# Design review: a minibinder against Fructilactobacillus florum dUTPase

The binder covered a largely helical surface of the dUTPase from Fructilactobacillus florum, where leucine, isoleucine and methionine side chains lay among lysines, aspartates and a histidine. All structures and outcomes described here were computational predictions about that interface, not measurements.

Target sequence: MEFEKLQTAIINYYRTVDTKQQRAWGTGQHLAAALFDLDLNLADFAKTKRLGGGSTNSGRTAKQAYLEALKTFVLLATLLHWNQQIQLSSTGLAKIQQLPVDDNPKQITLYLAIKNMLLKAYYQHDQDCFQHAWQLFLKWGLVDDGYQPEALVAELLAQVTEKTAQMVNHEGE

Starting binder, 75 residues: MSLEELLKEAIRLYRQGKFSEIIKIAKQSPGLYEYVKKVNKELKENGEDDDDDAIITHLLAMLLFIELDDDDDDQ

The predicted pose of the binder on its target:
């Protein structure tokens, strides 16, 4: 699994955007923006889980919203220096995939639980809550929607790498 | 506290949004994961579908990761 490559690609992409937009942000602004973006992407994904199946507000598919949430989750972990709390061990992944599937309406409360724990991580610097928010996030995609972890990582890595290259080529004119 | 009492407390804490306290209880309560796993299977076999059912499923996911962080003493 190329998860470490993905982590590196995401921070490189973020720094490229930061430079191109000439942001003059302090650490607190980066953290708040990353948390806001993560919550927005989680909410967008959660909207697809309402009764009768909904679309995202953005027009993205459920999987695309989940990939954006994955990107911002990894970004936030990197900005907090908590990459160790979001590791993807093969043993841990195998056990997660044995957990029971939730019905779509019940998945809304999962969003609320993840959001609560992310806020505790942000305001109280609670690494354990951050790690458990990540674990619930993995369960949500890998079990409830059946995404394959290797495919998610490969797809997101390709997307992030391509976007970074496009920005570099455009700037090089 | 018995495992049944610990599960009831974990559900209460979940309803209050006190997830840090659930994590602390779980780290101090060997066997809670396997107990909750058993309870979840019994609820599914009985066809029960209520708010506690969803909470138990979410607790099971949280407890699994605490179990993974323990030493190899997993029985």
């Amino acid at each position: 699994m190329e998860f470490e490559k993905l982590q590196t690609a995401i921070i490189n992409y973020y720094r490229t955007v930061d430079t191109k937009q000439q942001r003059a942000w302090g650490t607190g602004q980066h953290l708040a923006a990353a948390l806001f973006d993560l919550d927005l992407n989680l909410a967008d994904f959660a909207k697809t889980k309402r009764l009768g199946g909904g679309s995202t507000n953005s027009g993205r598919t459920a999987k695309q919203a989940y990939l954006e949430a994955l990107k911002t989750f990894v970004l936030l972990a990197t900005l907090l220096h908590w990459n160790q709390q979001i590791q993807l061990s093969s043993t841990g992944l195998a056990k997660i995939q044995q957990l029971p599937v939730d019905d779509n309406p019940k998945q809304i409360t999962l969003y609320l639980a993840i959001k609560n724990m992310l806020l505790k991580a942000y305001y109280q610097h609670d690494q354990d809550c951050f790690q458990h928010a990540w674990q619930l996030f993995l369960k949500w995609g890998l079990v409830d929607d059946g995404y394959q972890p290797e495919a998610l990582v490969a797809e997101l890595l390709a997307q992030v790498t391509e976007k970074t290259a496009q920005m570099v080529n455009h700037e090089g004119e | 506290m018995s495992l049944e009492e610990l599960l009831k407390e974990a559900i209460r804490l979940y309803r209050q949004g006190k997830f840090s306290e659930i994590i602390k209880i779980a780290k101090q309560s060997p066997g809670l994961y396997e107990y909750v796993k058993k309870v979840n299977k019994e609820l599914k076999e009985n066809g029960e579908d209520d708010d506690d059912d969803a909470i138990i499923t979410h607790l099971l996911a949280m407890l699994l990761f605490i179990e993974l962080d323990d030493d190899d003493d997993d029985q």

Each step changed the current lead, meaning the best binder up to that point.

## Step 1: Position 68

Leucine 68, which rested against target Lys95 from the binder's fourth helix, was changed to alanine. According to the prediction, the variant bound about as well as the starting design, which remained the current lead. Ala68 had no steady partner, but binder Phe65 reached target Gly92, perhaps offsetting the loss.

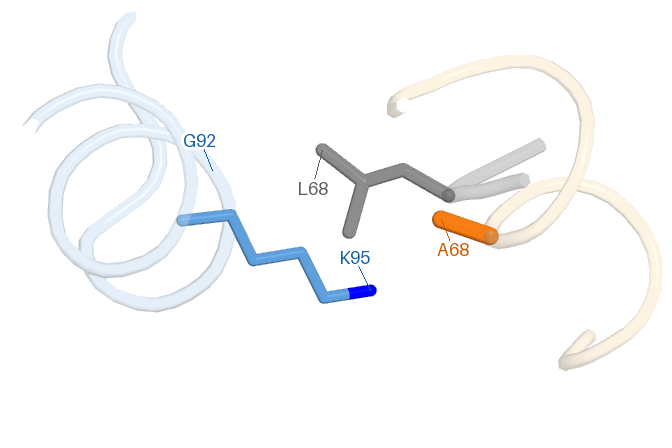
Leucine 68 to alanine, with the old side chain gray, the new one orange, and target Gly92 and Lys95 blue. The close-ups each come from a single predicted structure, whose polar contacts are dashed; a bond that most other predictions lack is treated as absent in the text.

## Step 2: Position 23

Isoleucine 23 to proline replaced a second-helix residue touching target Asp128, Cys129 and His132. Predicted affinity held, and the change was not kept. Pro23 only grazed His132, and binder Lys27 lost its salt bridge to Asp128. The contacts did not clearly explain this tolerance.

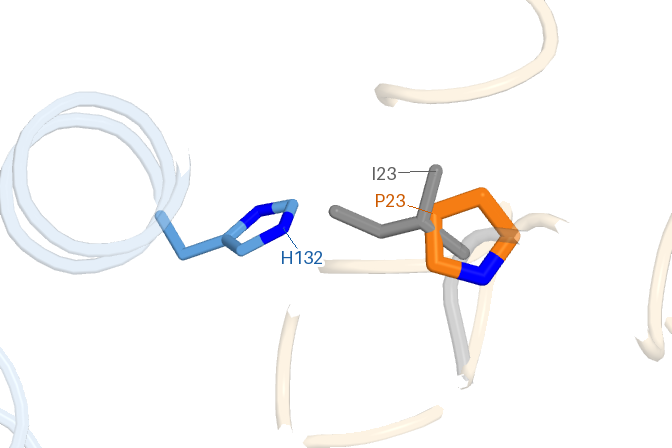
Isoleucine 23 to proline near target His132, with the old binder laid onto the new pose.

## Step 3: Position 19

Phenylalanine 19, lying against target Ala113, Asn116 and Met117 from the second helix, became methionine. With it in place, the modelled binder appeared to outbind the current lead and succeeded it. The pose shifted: Met19 met target Met117, Asp128, Cys129 and His132, while binder Tyr14 gained a hydrogen bond to His132. A flexible side chain probably fitted this patch better than a rigid ring.

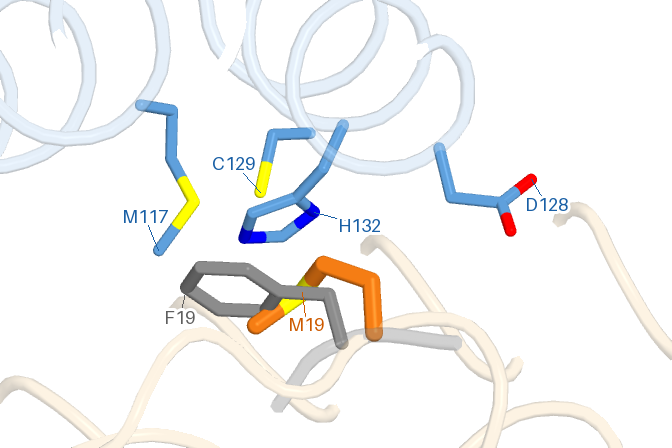
Phenylalanine 19 to methionine among target Met117, Asp128, Cys129 and His132, with the old binder laid onto the new pose.

## Step 4: Position 62

Methionine 62 to phenylalanine altered a fourth-helix contact with target His132. In its presence, predicted binding appeared diminished, and methionine stayed. Phe62 still touched His132, but binder Leu60 and Phe65 lost target Pro100 and Leu138, respectively. In this design, the ring may have nudged the helix out of place.

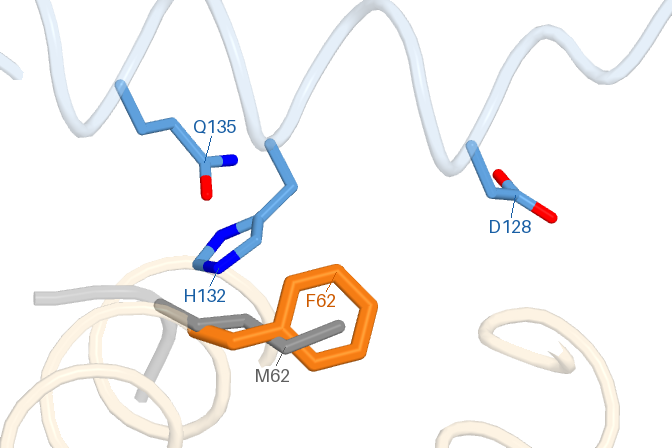
Methionine 62 to phenylalanine beside target Asp128, His132 and Gln135.

## Step 5: Positions 58, 61 and 72

The fourth helix took three changes: histidine 58 to tyrosine, alanine 61 to valine and aspartate 72 to glutamate. His58 had touched target Leu110, Ala113 and Leu136, Ala61 had touched target Leu99, and Asp72 had no steady partner. The upshot was far worse predicted binding, and the set was dropped. The variant could not be placed reliably, and no single change could be blamed.

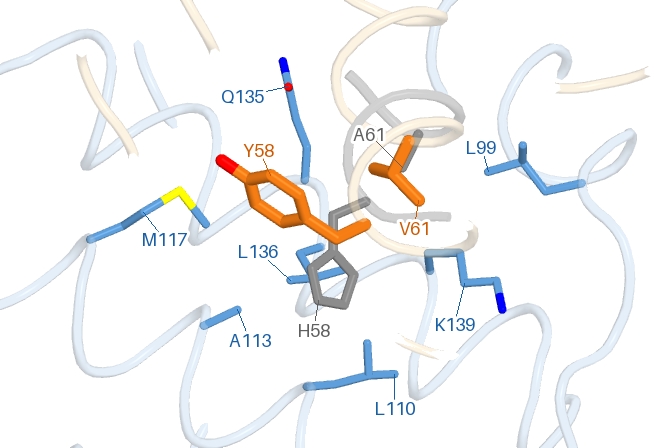
Histidine 58 to tyrosine and alanine 61 to valine near target Leu99, Leu110, Ala113 and Leu136.

## Step 6: Positions 40, 57 and 71

Asparagine 40 to alanine in the third helix accompanied threonine 57 to asparagine and aspartate 71 to asparagine in the fourth. Asn40 had brushed target Pro100, Thr57 had brushed target Asp102, and Asp71 had no lasting contact. The prediction put this variant below the current lead, which stood. Of the new residues, only Asn57 grazed the target. The pose shifted and binder Tyr14 lost target Met117 and His132, a plausible source of the decline.

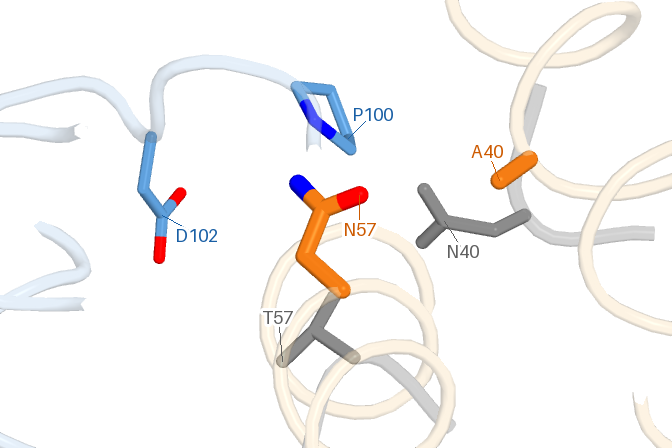
Threonine 57 to asparagine and asparagine 40 to alanine near target Pro100 and Asp102.

## Step 7: Position 68

Leucine 68, now against target Gly92 and Lys95, was again changed to alanine. As a result, predicted affinity increased greatly, giving a new current lead. Ala68 met target Thr91, binder Phe65 reached Gly92, and binder Asp72 formed hydrogen bonds to target Ser89 and Thr91. The smaller residue probably let the helix end settle closer, a benefit that may have required the pose adopted with Met19, since step 1 showed no gain.

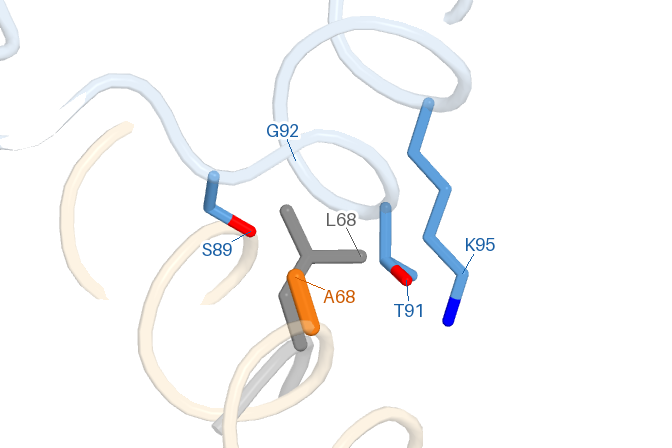
Leucine 68 to alanine beside target Ser89, Thr91, Gly92 and Lys95.

## Step 8: Position 20

Serine 20 to lysine lengthened a second-helix residue that had only skimmed target Asp128. With lysine in place, the binder was predicted to fall far short of the current lead and was set aside. No dependable pose emerged, leaving the loss unexplained.

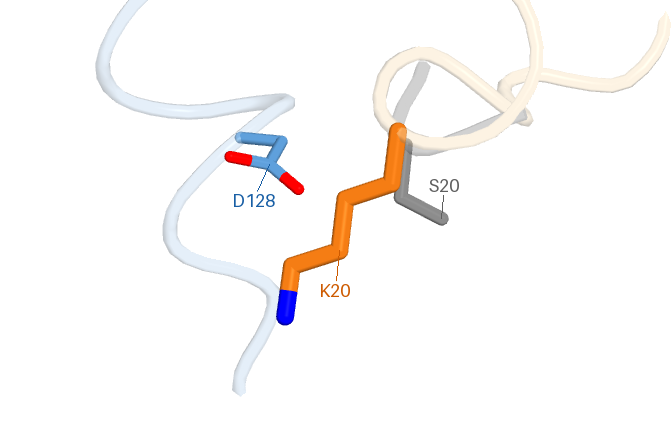
Serine 20 to lysine near target Asp128, with the variant laid onto the earlier pose.

## Step 9: Positions 19, 48 and 68

This step combined methionine 19 to phenylalanine, glutamate 48 to aspartate and alanine 68 to leucine. Met19 had occupied the patch around target Cys129, loop residue Glu48 had grazed target Lys106, and Ala68 had touched target Thr91. Computed binding appeared sharply diminished, so none was kept. The pose was uncertain. Undoing both earlier gains was the likely cause, though the loop change was not tested alone.

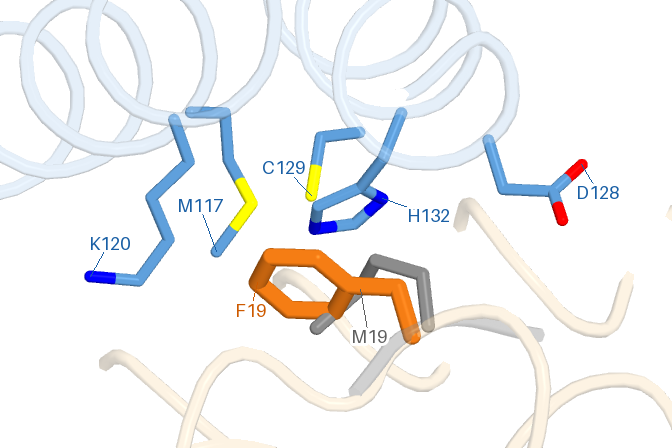
Methionine 19 to phenylalanine near target Met117, Cys129 and His132, with the variant laid onto the earlier pose.

## Step 10: Position 58

Histidine 58, nestled against target Thr109, Leu110, Ala113 and Leu136, was changed to tyrosine. The predicted verdict was much weaker binding, and histidine stayed. Tyr58 made a hydrogen bond to the Leu110 backbone, but binder Asp71 lost its salt bridge to target Lys95, and binder Asp72 lost its hydrogen bonds. Here the larger ring may have levered the helix's far end away.

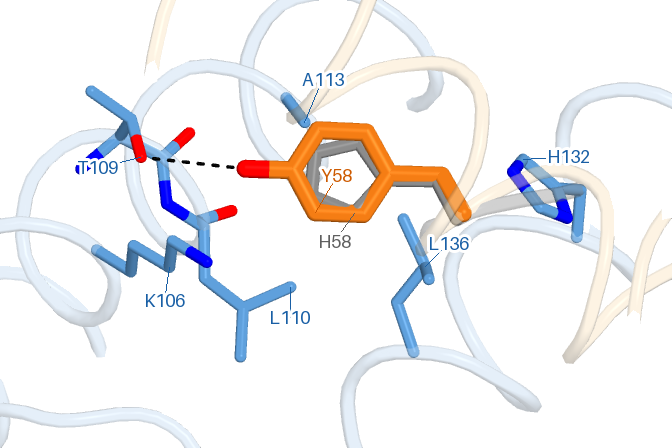
Histidine 58 to tyrosine among target Thr109, Leu110, Ala113 and Leu136.

## Step 11: Positions 61, 64 and 71

Alanine 61 to valine, leucine 64 to methionine and aspartate 71 to leucine came together on the fourth helix. Ala61 had lightly touched target Leu99 and Leu136, Leu64 had lain against target Lys95, Ile96 and Leu99, and Asp71 had paired with Lys95. According to the prediction, the variant bound better, and it became the current lead.

Val61 engaged target Gln135, Leu136 and Lys139, Met64 kept leucine's partners, and Leu71 made only glancing contact. Binder Glu67 also reached Lys95. Fuller packing may have outweighed the lost salt bridge, but the credit belonged to the set.

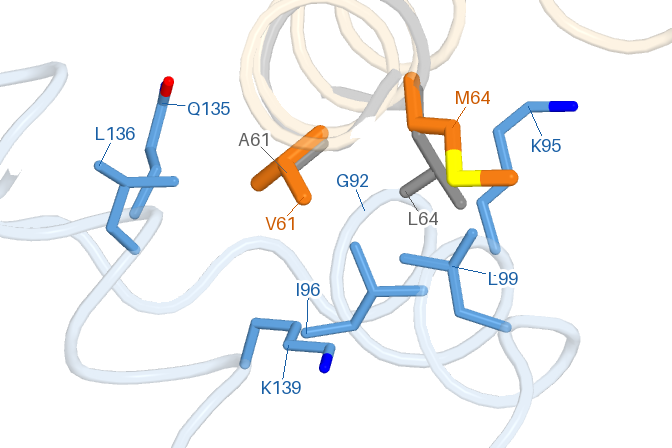
Leucine 64 to methionine and alanine 61 to valine near target Lys95, Ile96, Leu99, Gln135, Leu136 and Lys139.

## Step 12: Position 72

Aspartate 72, then hydrogen-bonded to target Thr91, became glutamate. Expected affinity held, and aspartate stayed. Glu72 bonded to both target Ser89 and Thr91, suggesting that either acid could serve these hydroxyl-bearing residues.

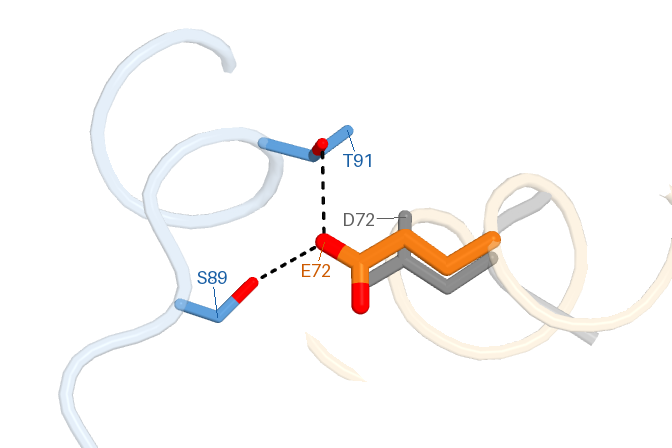
Aspartate 72 to glutamate beside target Ser89 and Thr91.

## Step 13: Positions 20, 58 and 62

Serine 20 to lysine, histidine 58 to tyrosine and methionine 62 to phenylalanine were combined. Ser20 had skimmed target Asp128, His58 had touched target Thr109, Leu110 and Leu136, and Met62 had touched target His132. With all three in place, the modelled binder appeared to match the current lead, without replacing it.

Lys20 formed a salt bridge with Asp128, Tyr58 bonded to the backbone of Thr109 and Leu110, and Phe62 retained His132, while some contacts elsewhere disappeared. Each change had hurt an earlier design alone, so they may have compensated for one another or been accommodated by the step 11 changes.

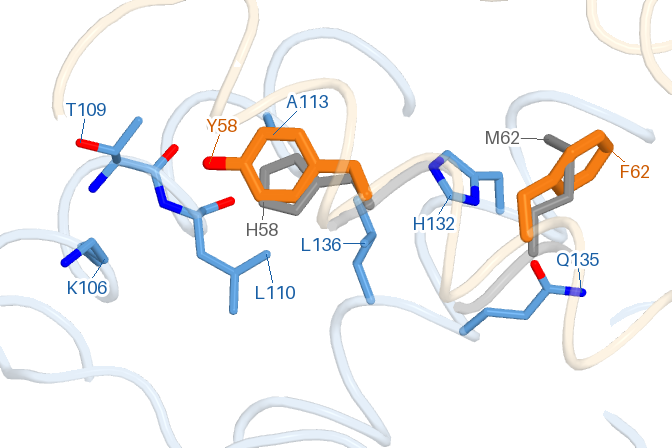
Histidine 58 to tyrosine and methionine 62 to phenylalanine near target Thr109, Leu110, His132 and Leu136.

## Step 14: Position 19

Methionine 19, touching target Met117, Asp128, Cys129 and His132, was changed to phenylalanine alone. In its presence, predicted binding appeared greatly diminished, and methionine stayed. Phe19 kept the same partners, though binder Asp49 lost its salt bridge to target Lys106. As in step 3, side-chain shape probably mattered, since the contacts hardly explained so large a drop.

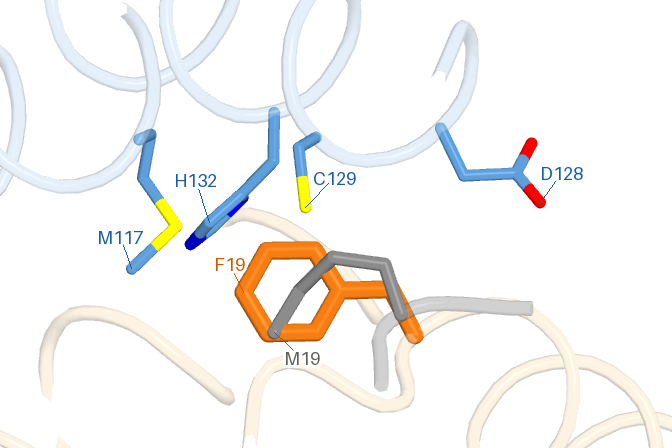
Methionine 19 to phenylalanine among target Met117, Asp128, Cys129 and His132.

## Step 15: Position 15

Arginine 15 to lysine altered a first-helix residue with no steady target contact. It came down to about the same predicted binding, and the change was not retained. Lys15 likewise found no partner, and preserving the charge probably limited any disturbance.

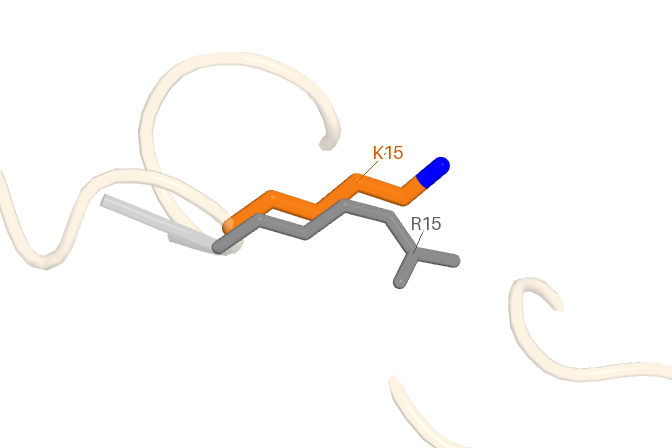
Arginine 15 to lysine, with no target residue close enough to draw.

## Step 16: Position 67

Glutamate 67, lying against target Lys95 from the fourth helix, became lysine. According to the prediction, the variant bound far worse, and the current lead stood. Lys67 had no stable contact, the pose shifted, and binder Asp49 and Asp72 lost their links to target Lys106 and Thr91. Repulsion from Lys95 was a likely cause, since merely losing that contact had been tolerated in steps 13 and 15.

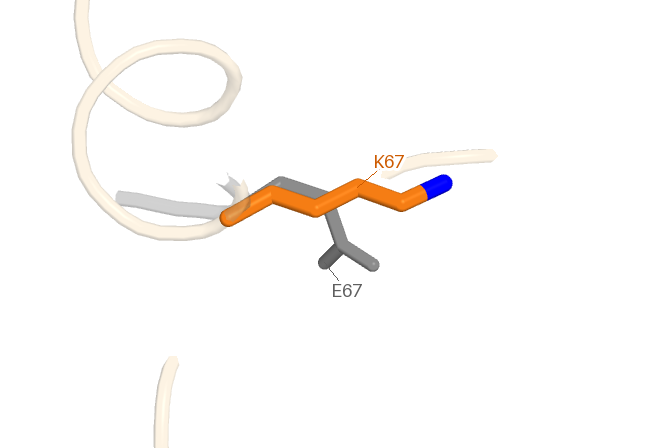
Glutamate 67 to lysine, with the old binder laid onto the new pose and no target residue near enough to draw.

## The final design

The best design came from step 11 and was predicted to bind far better than the start, with a confidently modelled interface. It carried phenylalanine 19 to methionine, alanine 61 to valine, leucine 64 to methionine, leucine 68 to alanine and aspartate 71 to leucine.

Final sequence: MSLEELLKEAIRLYRQGKMSEIIKIAKQSPGLYEYVKKVNKELKENGEDDDDDAIITHLLVMLMFIEADDLDDDQ

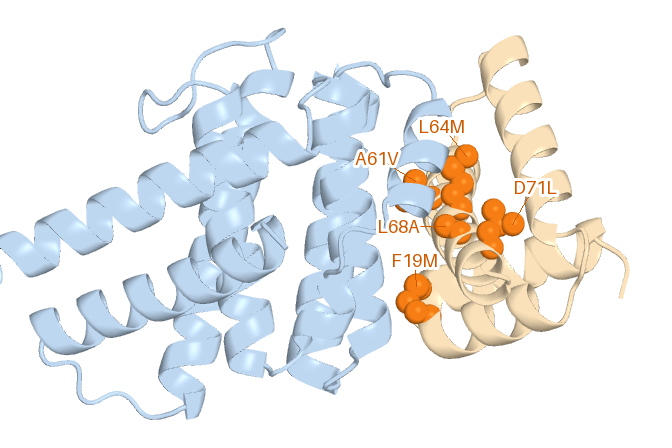
The final complex, with the target pale blue, the binder pale orange and side chains differing from the start as orange spheres.

## What this target wants

The predictions favored a largely nonpolar face on the binder's fourth helix, with His58, Leu60, Val61, Met62, Met64 and Phe65 covering the surface around target Ile96, Leu99, Leu110, His132 and Leu136. Val61, Met64 and Leu71 were supported only as a group. Farther along, the favored arrangement placed a small residue at binder position 68 and either acid at 72, both near target Thr91. Elsewhere, it used flexible Met19 and aromatic Tyr14 against target Met117 and His132, and binder Asp49 opposite target Lys106.

The predictions argued against phenylalanine at binder position 19, lysine at 67 and, once Met19 was present, leucine at 68. Binder Lys20, Tyr58 and Phe62 were harmful singly and merely neutral together in a later design, so any change deserves a fresh prediction when its surroundings differ.